The target is an ABM domain-containing protein from Actinomycetes: MSTSQKFVQIVDFETDRIDEMRALAEEGEQGFAGREDAPKRRLVLRDRNRPDHYLVVVEFDSYEAAMRNSESEETGKFAQRMAALCTRPPTFTDCDVVDAAEF

The starting binder is a 126-residue nanobody: EVQLVESGGGVVQPGGSLRLSCAASGFTNNYHTMYWYRQAAGIERELIASIDFFGNADYVDSVKGRFTISRDNSENTMYLQMNSLRAEDTGLYYCARPRGFGVTFEDATPETMAYWGQGTLVTVSS

Backbone model:
Amino acid sequence: MSTSQKFVQIVDFETDRIDEMRALAEEGEQGFAGREDAPKRRLVLRDRNRPDHYLVVVEFDSYEAAMRNSESEETGKFAQRMAALCTRPPTFTDCDVVDAAEF
Amino acid sequence: EVQLVESGGGVVQPGGSLRLSCAASGFTNNYHTMYWYRQAAGIERELIASIDFFGNADYVDSVKGRFTISRDNSENTMYLQMNSLRAEDTGLYYCARPRGFGVTFEDATPETMAYWGQGTLVTVSS
């Protein structure tokens, strides 16, 4: 059932252990496969001006789906392991999508 | 059932100290920022401090240097050590948590919190 509003969470983190972070992310995706509330799309961005700085744009079908995902035991375990690889605590920004386009 | 339960409130003289606790239970995971708010009579609840899972803390200016927030992840409990208490610190103290991972300290308004404790009363009087 589609919602009226797509939702994006932006994860801001710094790490000098990106290969370990990638391996962790792949492990998590296999564990979340097929769940209704799982992320629908993900972009991992590396800041060109700060090489250890990354942003992840994570798309969900709705705010409620994102909150159920964030509150799951699996995501909590992932978040703890992710944060342990960071040089500072990651931050999370919750956003409603107000416009989107394909060109 | 999700619960947050505060304890440790009481009556203390100015300059005194108290330690508050907030026990959290019923959450499916514990990787979240937790928050202390206080409410004086006739005033809105105000944010006073936050602590993330790794122990990084933020404070409002009025309590910096006097209050220390901490957490024990093995007990899923947050603490607020309050030193050098003043009359203006009198009020109900609440622990709180939003849905999801948490919000930034600047965005942590009462409206963003999804879970609240019942509050513990702190009275600073001579």
């Amino acid at each position: 059932m589609s919602t009226s509003q797509k939702f994006v969470q932006i994860v801001d983190f710094e790490t000098d252990r990106i290969d370990e972070m990638r391996a962790l992310a792949e492990e998590g995706e296999q564990g979340f496969a097929g769940r209704e509330d799982a992320p629908k799309r993900r972009l991992v961005l590396r800041d060109r001006n700060r090489p250890d700085h990354y942003l992840v744009v994570v798309e969900f079908d709705s705010y409620e789906a994102a909150m159920r995902n964030s509150e799951s035991e699996e995501t909590g375990k992932f978040a703890q392991r992710m944060a342990a690889l960071c040089t500072r605590p990651p931050t999370f920004t919750d956003c409603d999508v107000v416009d989107a386009a394909e060109f | 059932e999700v619960q947050l339960v505060e304890s440790g409130g009481g009556v203390v003289q100015p300059g005194g100290s108290l330690r508050l606790s907030c026990a959290a239970s019923g959450f499916t995971n514990n990787y979240h920022t937790m928050y202390w708010y206080r409410q004086a009579a006739g005033i809105e609840r105000e944010l006073i401090a936050s602590i993330d899972f790794f122990g990084n803390a933020d404070y409002v200016d009025s309590v910096k240097g006097r209050f220390t927030i901490s957490r024990d992840n093995s007990e899923n409990t947050m603490y607020l050590q309050m030193n050098s208490l003043r009359a203006e610190d009198t009020g109900l103290y609440y622990c709180a948590r939003p849905r999801g991972f948490g919000v930034t300290f600047e965005d942590a308004t009462p409206e963003t919190m999804a879970y609240w404790g019942q509050g513990t009363l702190v009275t600073v009087s001579s």

Residues are numbered sequentially along each chain, without an antibody numbering scheme. The site on the target comprises a mostly helical stretch from Glu64 to Ala83, the loop residues Pro89 and Pro90, and the strand residues Phe92 and Asp94. All structures and outcomes here are computed predictions, and real binding may differ.

Each mutant is built on the running best and compared with it. At first that is the starting nanobody, which cannot be placed on the target with confidence.

## Mutant 1: position 53

The edit is phenylalanine 53 to leucine, in the binder's CDR2 loop. With no reliable starting pose, the contacts of Phe53 are unknown. Versus the running best, the mutant is predicted to bind about equally well. Leu53 has no consistent partner on the target, and the edit is not kept.

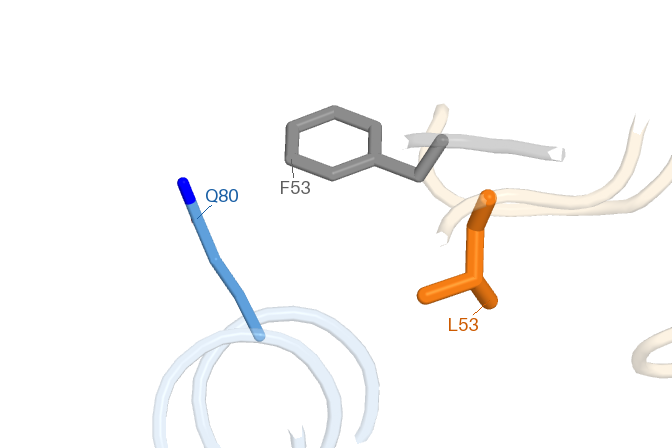
Phenylalanine 53 to leucine near target Gln80, with the old side chain in gray, the new one in orange and the target in blue. In every panel, a dashed line is a polar contact in that particular model; the text counts only contacts that most of the models share.

## Mutant 2: position 99

Arginine 99 to valine changes a CDR3 residue whose contacts are likewise undefined. Given this edit, predicted binding drops. The pose remains uncertain, so no contacts explain the loss, and Arg99 stays.

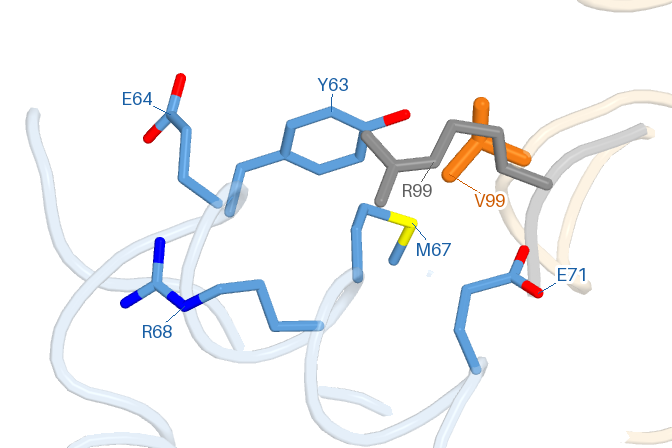
Arginine 99 to valine, with target Glu64, Met67, Arg68 and Glu71.

## Mutant 3: position 28

Threonine 28 to lysine alters CDR1, again at a residue with no assignable contacts. For this variant, the modelled interface binds far better. The nanobody now takes a defined pose, with Lys28 grazing target Glu71 and Glu73. A positive charge near these acidic residues plausibly helps orient the loop, although such light contact hardly explains the size of the gain. This mutant becomes the running best.

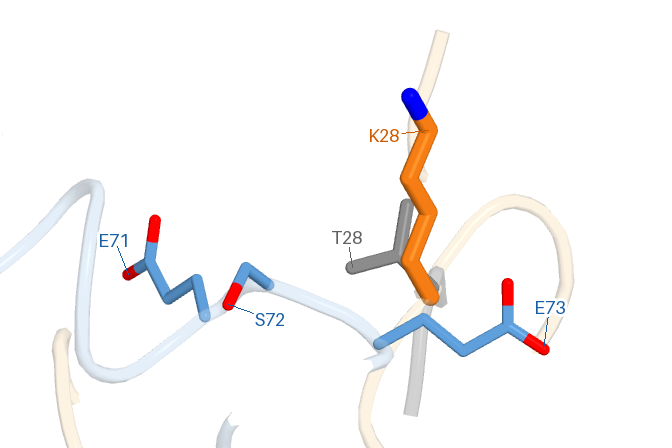
Threonine 28 to lysine, with target Glu71, Ser72 and Glu73.

## Mutant 4: position 52

Aspartate 52 to leucine replaces a CDR2 residue that brushes target Pro89. The prediction flags a possible affinity loss. Leu52 rests against Pro89 and binder Phe101 gains contact with target Ala79, but binder Arg99 no longer packs against target Glu71. The added hydrophobic contact may not repay that disturbance, and Asp52 stays.

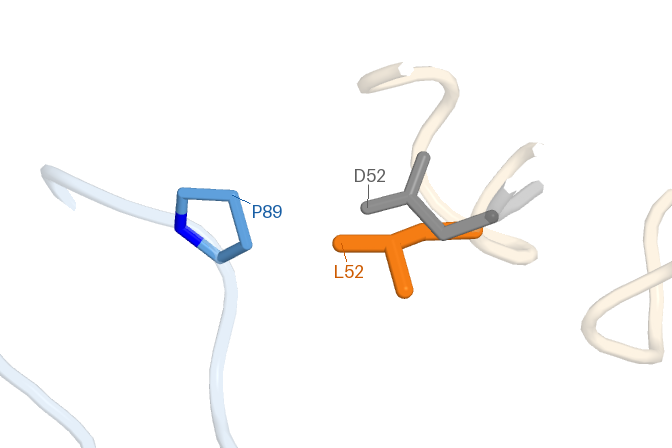
Aspartate 52 to leucine, beside target Pro89.

## Mutant 5: position 114

Alanine 114 to aspartate adds a charge at a CDR3 position that has no lasting target contact. Think of this edit as a downgrade to predicted binding. Asp114 finds no partner either, but CDR1 shifts. Binder Asn29 loses its hydrogen bond to the backbone of target Ser70 and its packing against Gly76. Binder Tyr31 moves from target Ala79 to Gly76 and Lys77, and the backbone of binder Asn30 bonds to target Gln80. The cost may therefore be indirect, and the mutant is set aside.

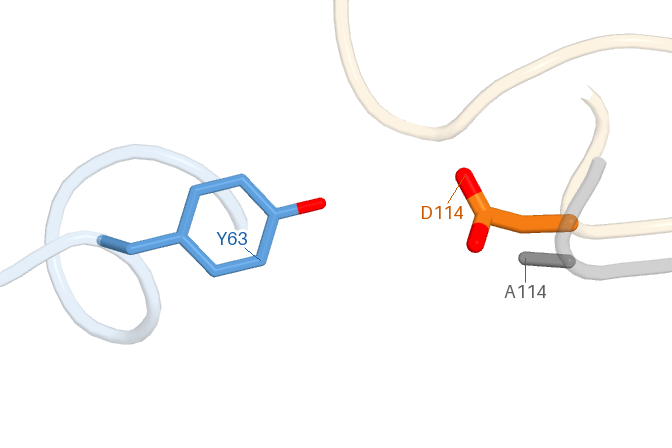
Alanine 114 to aspartate, with target Tyr63.

## Mutant 6: positions 54 and 99

Phenylalanine 54 to tyrosine comes with arginine 99 to leucine. Phe54 lies against target Ala83 and Pro89, while Arg99 forms salt bridges with target Glu64 and Glu71 and packs against Met67 and Glu71. Versus the running best, the pair is expected to bind far worse. No dependable pose remains, and neither edit is kept. Leucine cannot form salt bridges, a likely cost, but the new hydroxyl at 54 may also contribute.

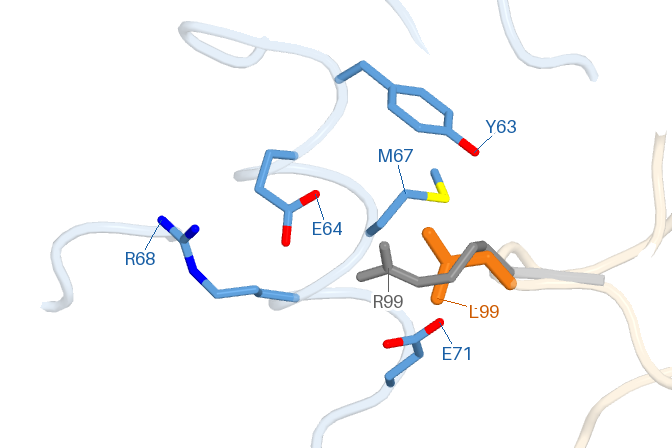
Arginine 99 to leucine, laid onto the earlier design's pose, with target Glu64, Met67 and Glu71.

## Mutant 7: positions 54 and 99

Phenylalanine 54 to isoleucine and arginine 99 to isoleucine replace the same ring on target Ala83 and Pro89 and the same charge by Glu64 and Glu71. Given these edits, predicted binding drops steeply. The nanobody's placement again becomes uncertain, and the mutant is discarded. A hydrophobic side chain probably suits those glutamates poorly, though the two edits cannot be separated.

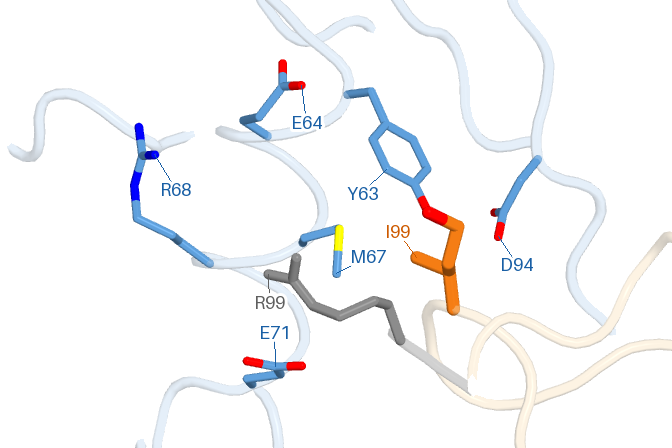
Arginine 99 to isoleucine, with target Glu64, Met67, Glu71 and Asp94.

## Mutant 8: positions 31 and 114

Tyrosine 31 to phenylalanine is paired with alanine 114 to aspartate. In CDR1, Tyr31 sits on target Ala79, Gln80, Ala83 and Phe92, whereas Ala114 has no regular contact. For this variant, the modelled interface binds better.

Phe31 covers the same patch, and Asp114 just reaches target Tyr63. Binder Lys28 settles against target Glu73, binder His32 hydrogen-bonds to the backbone of target Ser70, and the backbone of binder Arg99 bonds to that serine too. Binder Phe101 leaves target Gln9. Since Asp114 alone is unfavorable, the gain probably comes from Phe31, by itself or in combination: a ring without a hydroxyl may better suit this largely nonpolar patch. Both edits join the running best.

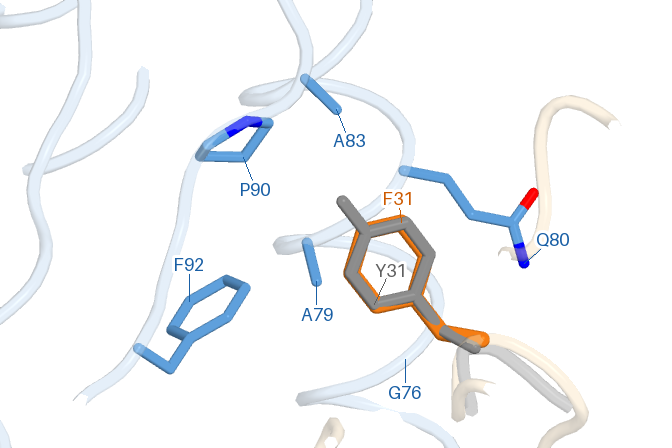
Tyrosine 31 to phenylalanine, with target Ala79, Gln80, Ala83 and Phe92.

## Mutant 9: positions 99 and 115

Arginine 99 to isoleucine now accompanies tyrosine 115 to asparagine, both in CDR3. Arg99 engages target Glu64, Met67, Ser70 and Glu71, and Tyr115 hydrogen-bonds to and leans on Glu71. The prediction flags a possible large loss of affinity. The pose is no longer reliable, perhaps because both edits remove partners of Glu71. Neither is kept.

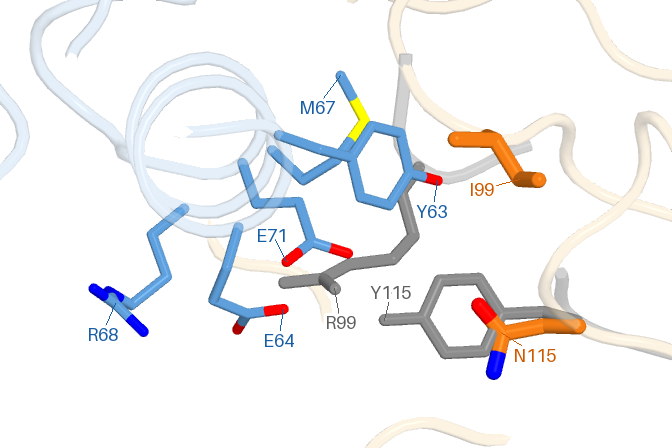
Arginine 99 to isoleucine and tyrosine 115 to asparagine, laid onto the earlier design's pose, with target Glu64, Met67 and Glu71.

## Mutant 10: position 54

Phenylalanine 54 to threonine removes a ring that now rests on target Ala83. Think of it as a step down in expected binding. Thr54 only skims target Pro89, and binder Phe53 takes up contact with Ala83. Binder Lys28 loses its packing on target Glu73, and the hydrogen bonds from binder His32 and Arg99 to target Ser70 disappear. The large ring seems to help seat the whole nanobody, and Phe54 stays.

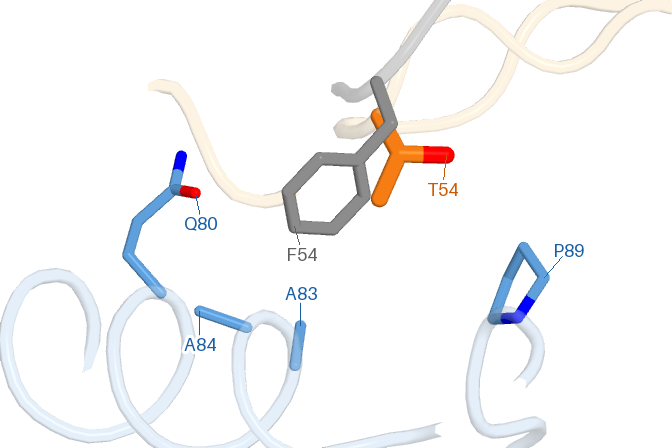
Phenylalanine 54 to threonine, with target Gln80, Ala83, Ala84 and Pro89.

## Mutant 11: positions 31 and 33

Phenylalanine 31 to tyrosine is combined with threonine 33 to isoleucine. Phe31 touches target Ala79, Gln80, Ala83 and Phe92, while Thr33 has no persistent contact. Versus the running best, this mutant is predicted to bind worse. Tyr31 keeps the same neighbors and Ile33 gains none, but binder His32 and Arg99 lose their hydrogen bonds to target Ser70, and binder Phe101 trades target Ala79 for Gln9. This fits a preference for phenylalanine at 31, although Ile33 may share the cost. Both edits are dropped.

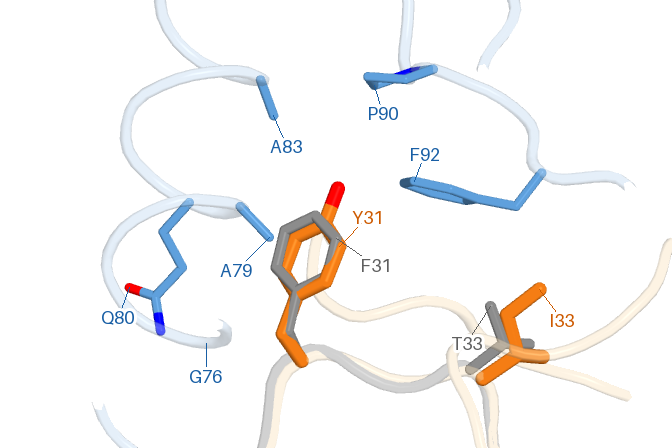
Phenylalanine 31 to tyrosine and threonine 33 to isoleucine, with target Ala79, Gln80, Ala83 and Phe92.

## Mutant 12: positions 29 and 102

The edits are asparagine 29 to threonine and glycine 102 to valine. In CDR1, Asn29 hydrogen-bonds to the target backbone at Ser70, Glu71 and Ser72 and lies against Gly76. In CDR3, Gly102 brushes target Phe92. Given this pair, computed binding falls sharply. No trustworthy pose emerges, and the running best stands. Threonine may be too short to reach the backbone, valine may crowd the CDR3 loop, or both.

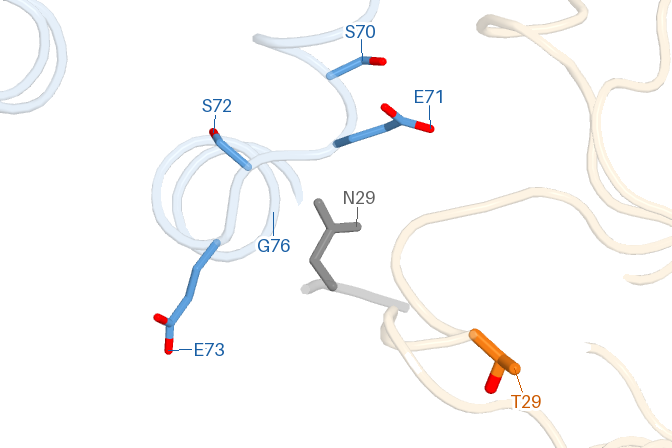
Asparagine 29 to threonine, laid onto the earlier design's pose, with target Ser70, Glu71, Ser72 and Gly76.

## Mutant 13: positions 32 and 107

Histidine 32 to threonine, in CDR1, comes with aspartate 107 to asparagine, in CDR3. His32 packs against target Ser70 and bonds to its backbone, while Asp107 has no stable contact. For this variant, the interface is predicted to bind better. Neither new residue holds on to the target. Binder Asn29 gains packing against target Glu71, and binder Arg99 loses its backbone bond to target Ser70. These contacts do not readily explain the gain, and neither edit can be credited alone. Both enter the running best.

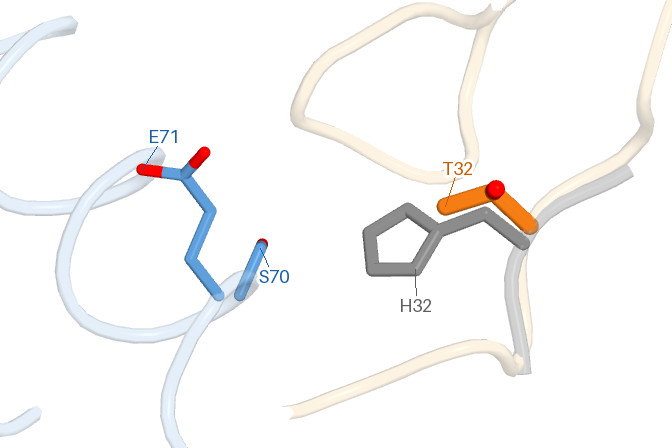
Histidine 32 to threonine, with target Ser70 and Glu71.

## Mutant 14: position 99

Arginine 99 to alanine trims the side chain that pairs with target Glu64 and Glu71 and lies along Met67. The prediction flags a possible affinity loss. Ala99 still touches Met67 and Glu71, but the salt bridges are gone. Binder Tyr115 gains packing on Glu71, and binder Asn29 swaps its packing there for a bond to that residue's backbone. This single edit suggests that charge pairing matters beyond packing, and Arg99 stays.

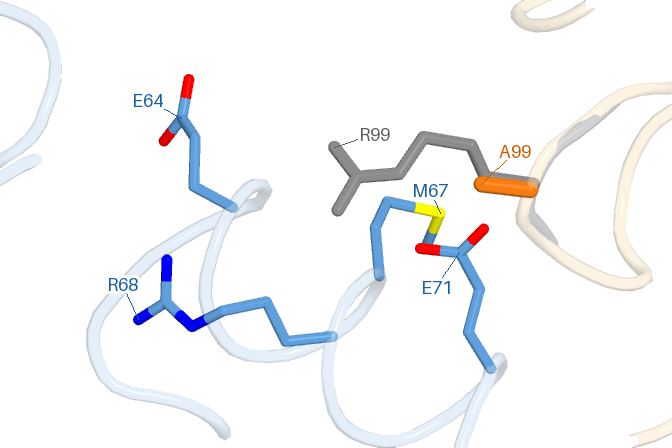
Arginine 99 to alanine, with target Glu64, Met67, Arg68 and Glu71.

## Mutant 15: positions 31 and 99

Phenylalanine 31 to leucine and arginine 99 to lysine change the ring on target Ala79, Gln80, Ala83 and Phe92 and the partner of target Glu64 and Glu71. Think of the pair as a downgrade to modelled binding. Leu31 meets target Gly76, Ala79 and Gln80 but misses Ala83 and Phe92. Lys99 contacts target Met67 and Glu71 without forming salt bridges. Keeping hydrophobicity or charge apparently does not make up for altered reach and shape, though either edit could dominate. Neither is kept.

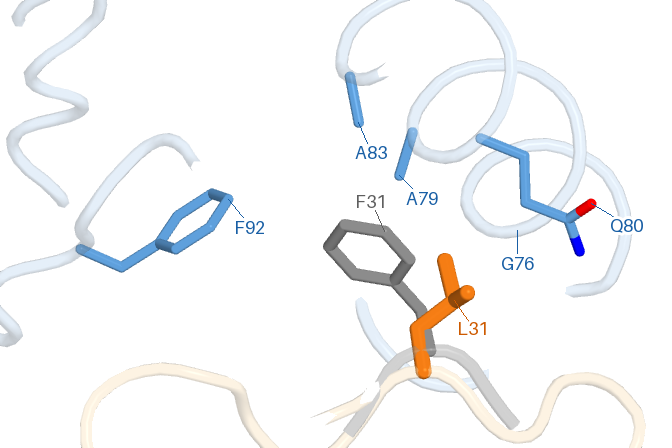
Phenylalanine 31 to leucine, with target Gly76, Ala79, Gln80, Ala83 and Phe92.

## Mutant 16: positions 56 and 115

Asparagine 56 to glutamine accompanies tyrosine 115 to arginine. Asn56, in CDR2, lightly touches target Pro89, and Tyr115 hydrogen-bonds to target Glu71. Versus the running best, the mutant is expected to bind far worse. It cannot be placed reliably and is discarded. Arg115 might compete with binder Arg99 for Glu71, but an effect of Gln56 cannot be excluded.

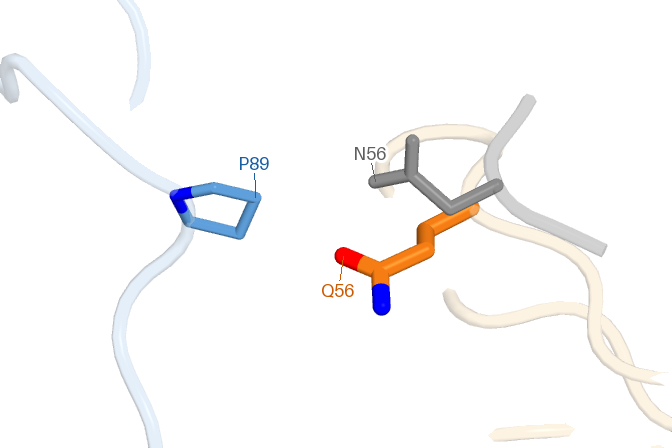
Asparagine 56 to glutamine, beside target Pro89.

## Mutant 17: positions 28 and 102

Lysine 28 to arginine is paired with glycine 102 to alanine. Lys28 rests on target Glu73, and Gly102 grazes target Phe92 and Asp94. Given these edits, predicted binding drops. Arg28 only skims the target from Glu71 to Glu74, Ala102 brushes Phe92, and binder Phe101 gains contact with target Gln9. Looser packing at 28 or a less flexible loop at 102 could be responsible. Neither edit is kept.

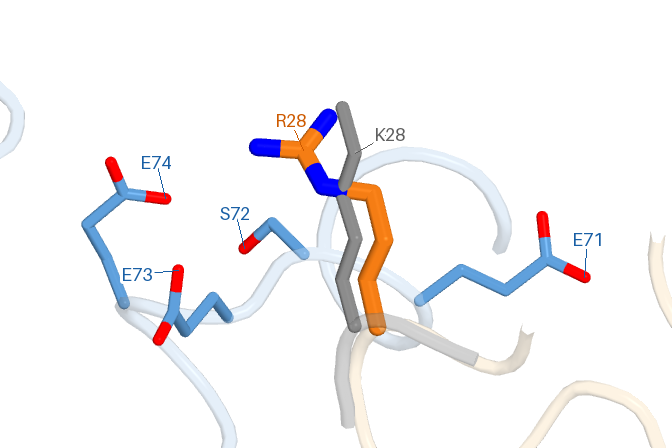
Lysine 28 to arginine, with target Glu71, Ser72, Glu73 and Glu74.

## What this target wants

The best design overall is mutant 13: EVQLVESGGGVVQPGGSLRLSCAASGFKNNFTTMYWYRQAAGIERELIASIDFFGNADYVDSVKGRFTISRDNSENTMYLQMNSLRAEDTGLYYCARPRGFGVTFENATPETMDYWGQGTLVTVSS

It differs from the start by Lys28, Phe31, Thr32, Asn107 and Asp114. Its interface is modelled with confidence, and it is predicted to bind far better than the starting nanobody.

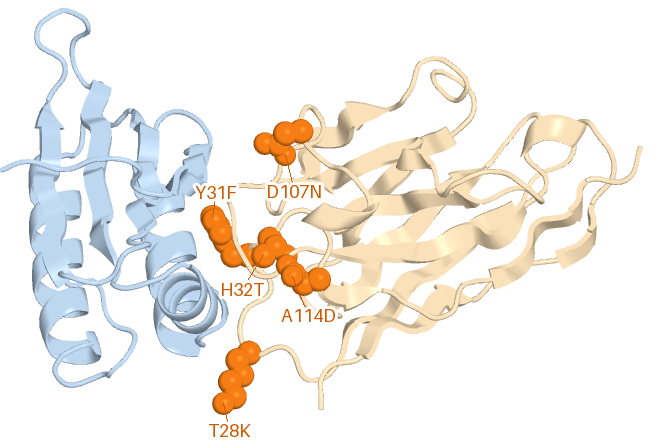
The whole final complex, with the target in pale blue, the binder in pale orange and the side chains that differ from the start as orange spheres.

Along the target's acidic stretch, the predictions favor positive charge and hydrogen bonding from the binder: lysine at 28 against Glu73, asparagine at 29 on the Ser70 backbone, arginine at 99 bridging Glu64 and Glu71, and tyrosine at 115 bonded to Glu71. The evidence for 29 and 115 rests on contacts and paired edits.

On the target's less polar surface, they favor phenylalanine at binder position 31, over Ala79, Gln80, Ala83 and Phe92, and at 54, over Ala83 and Pro89. Binder Phe53 adds contact with target Gln80, and binder Phe101, which is never varied, with target Thr75 and Phe92.

The predictions argue against removing the arginine at 99, shrinking 54 to threonine or putting leucine at 52, and more tentatively against enlarging the glycine at 102. Even a conservative swap or an added contact can lower expected binding, so each edit is best judged by what happens across the whole interface.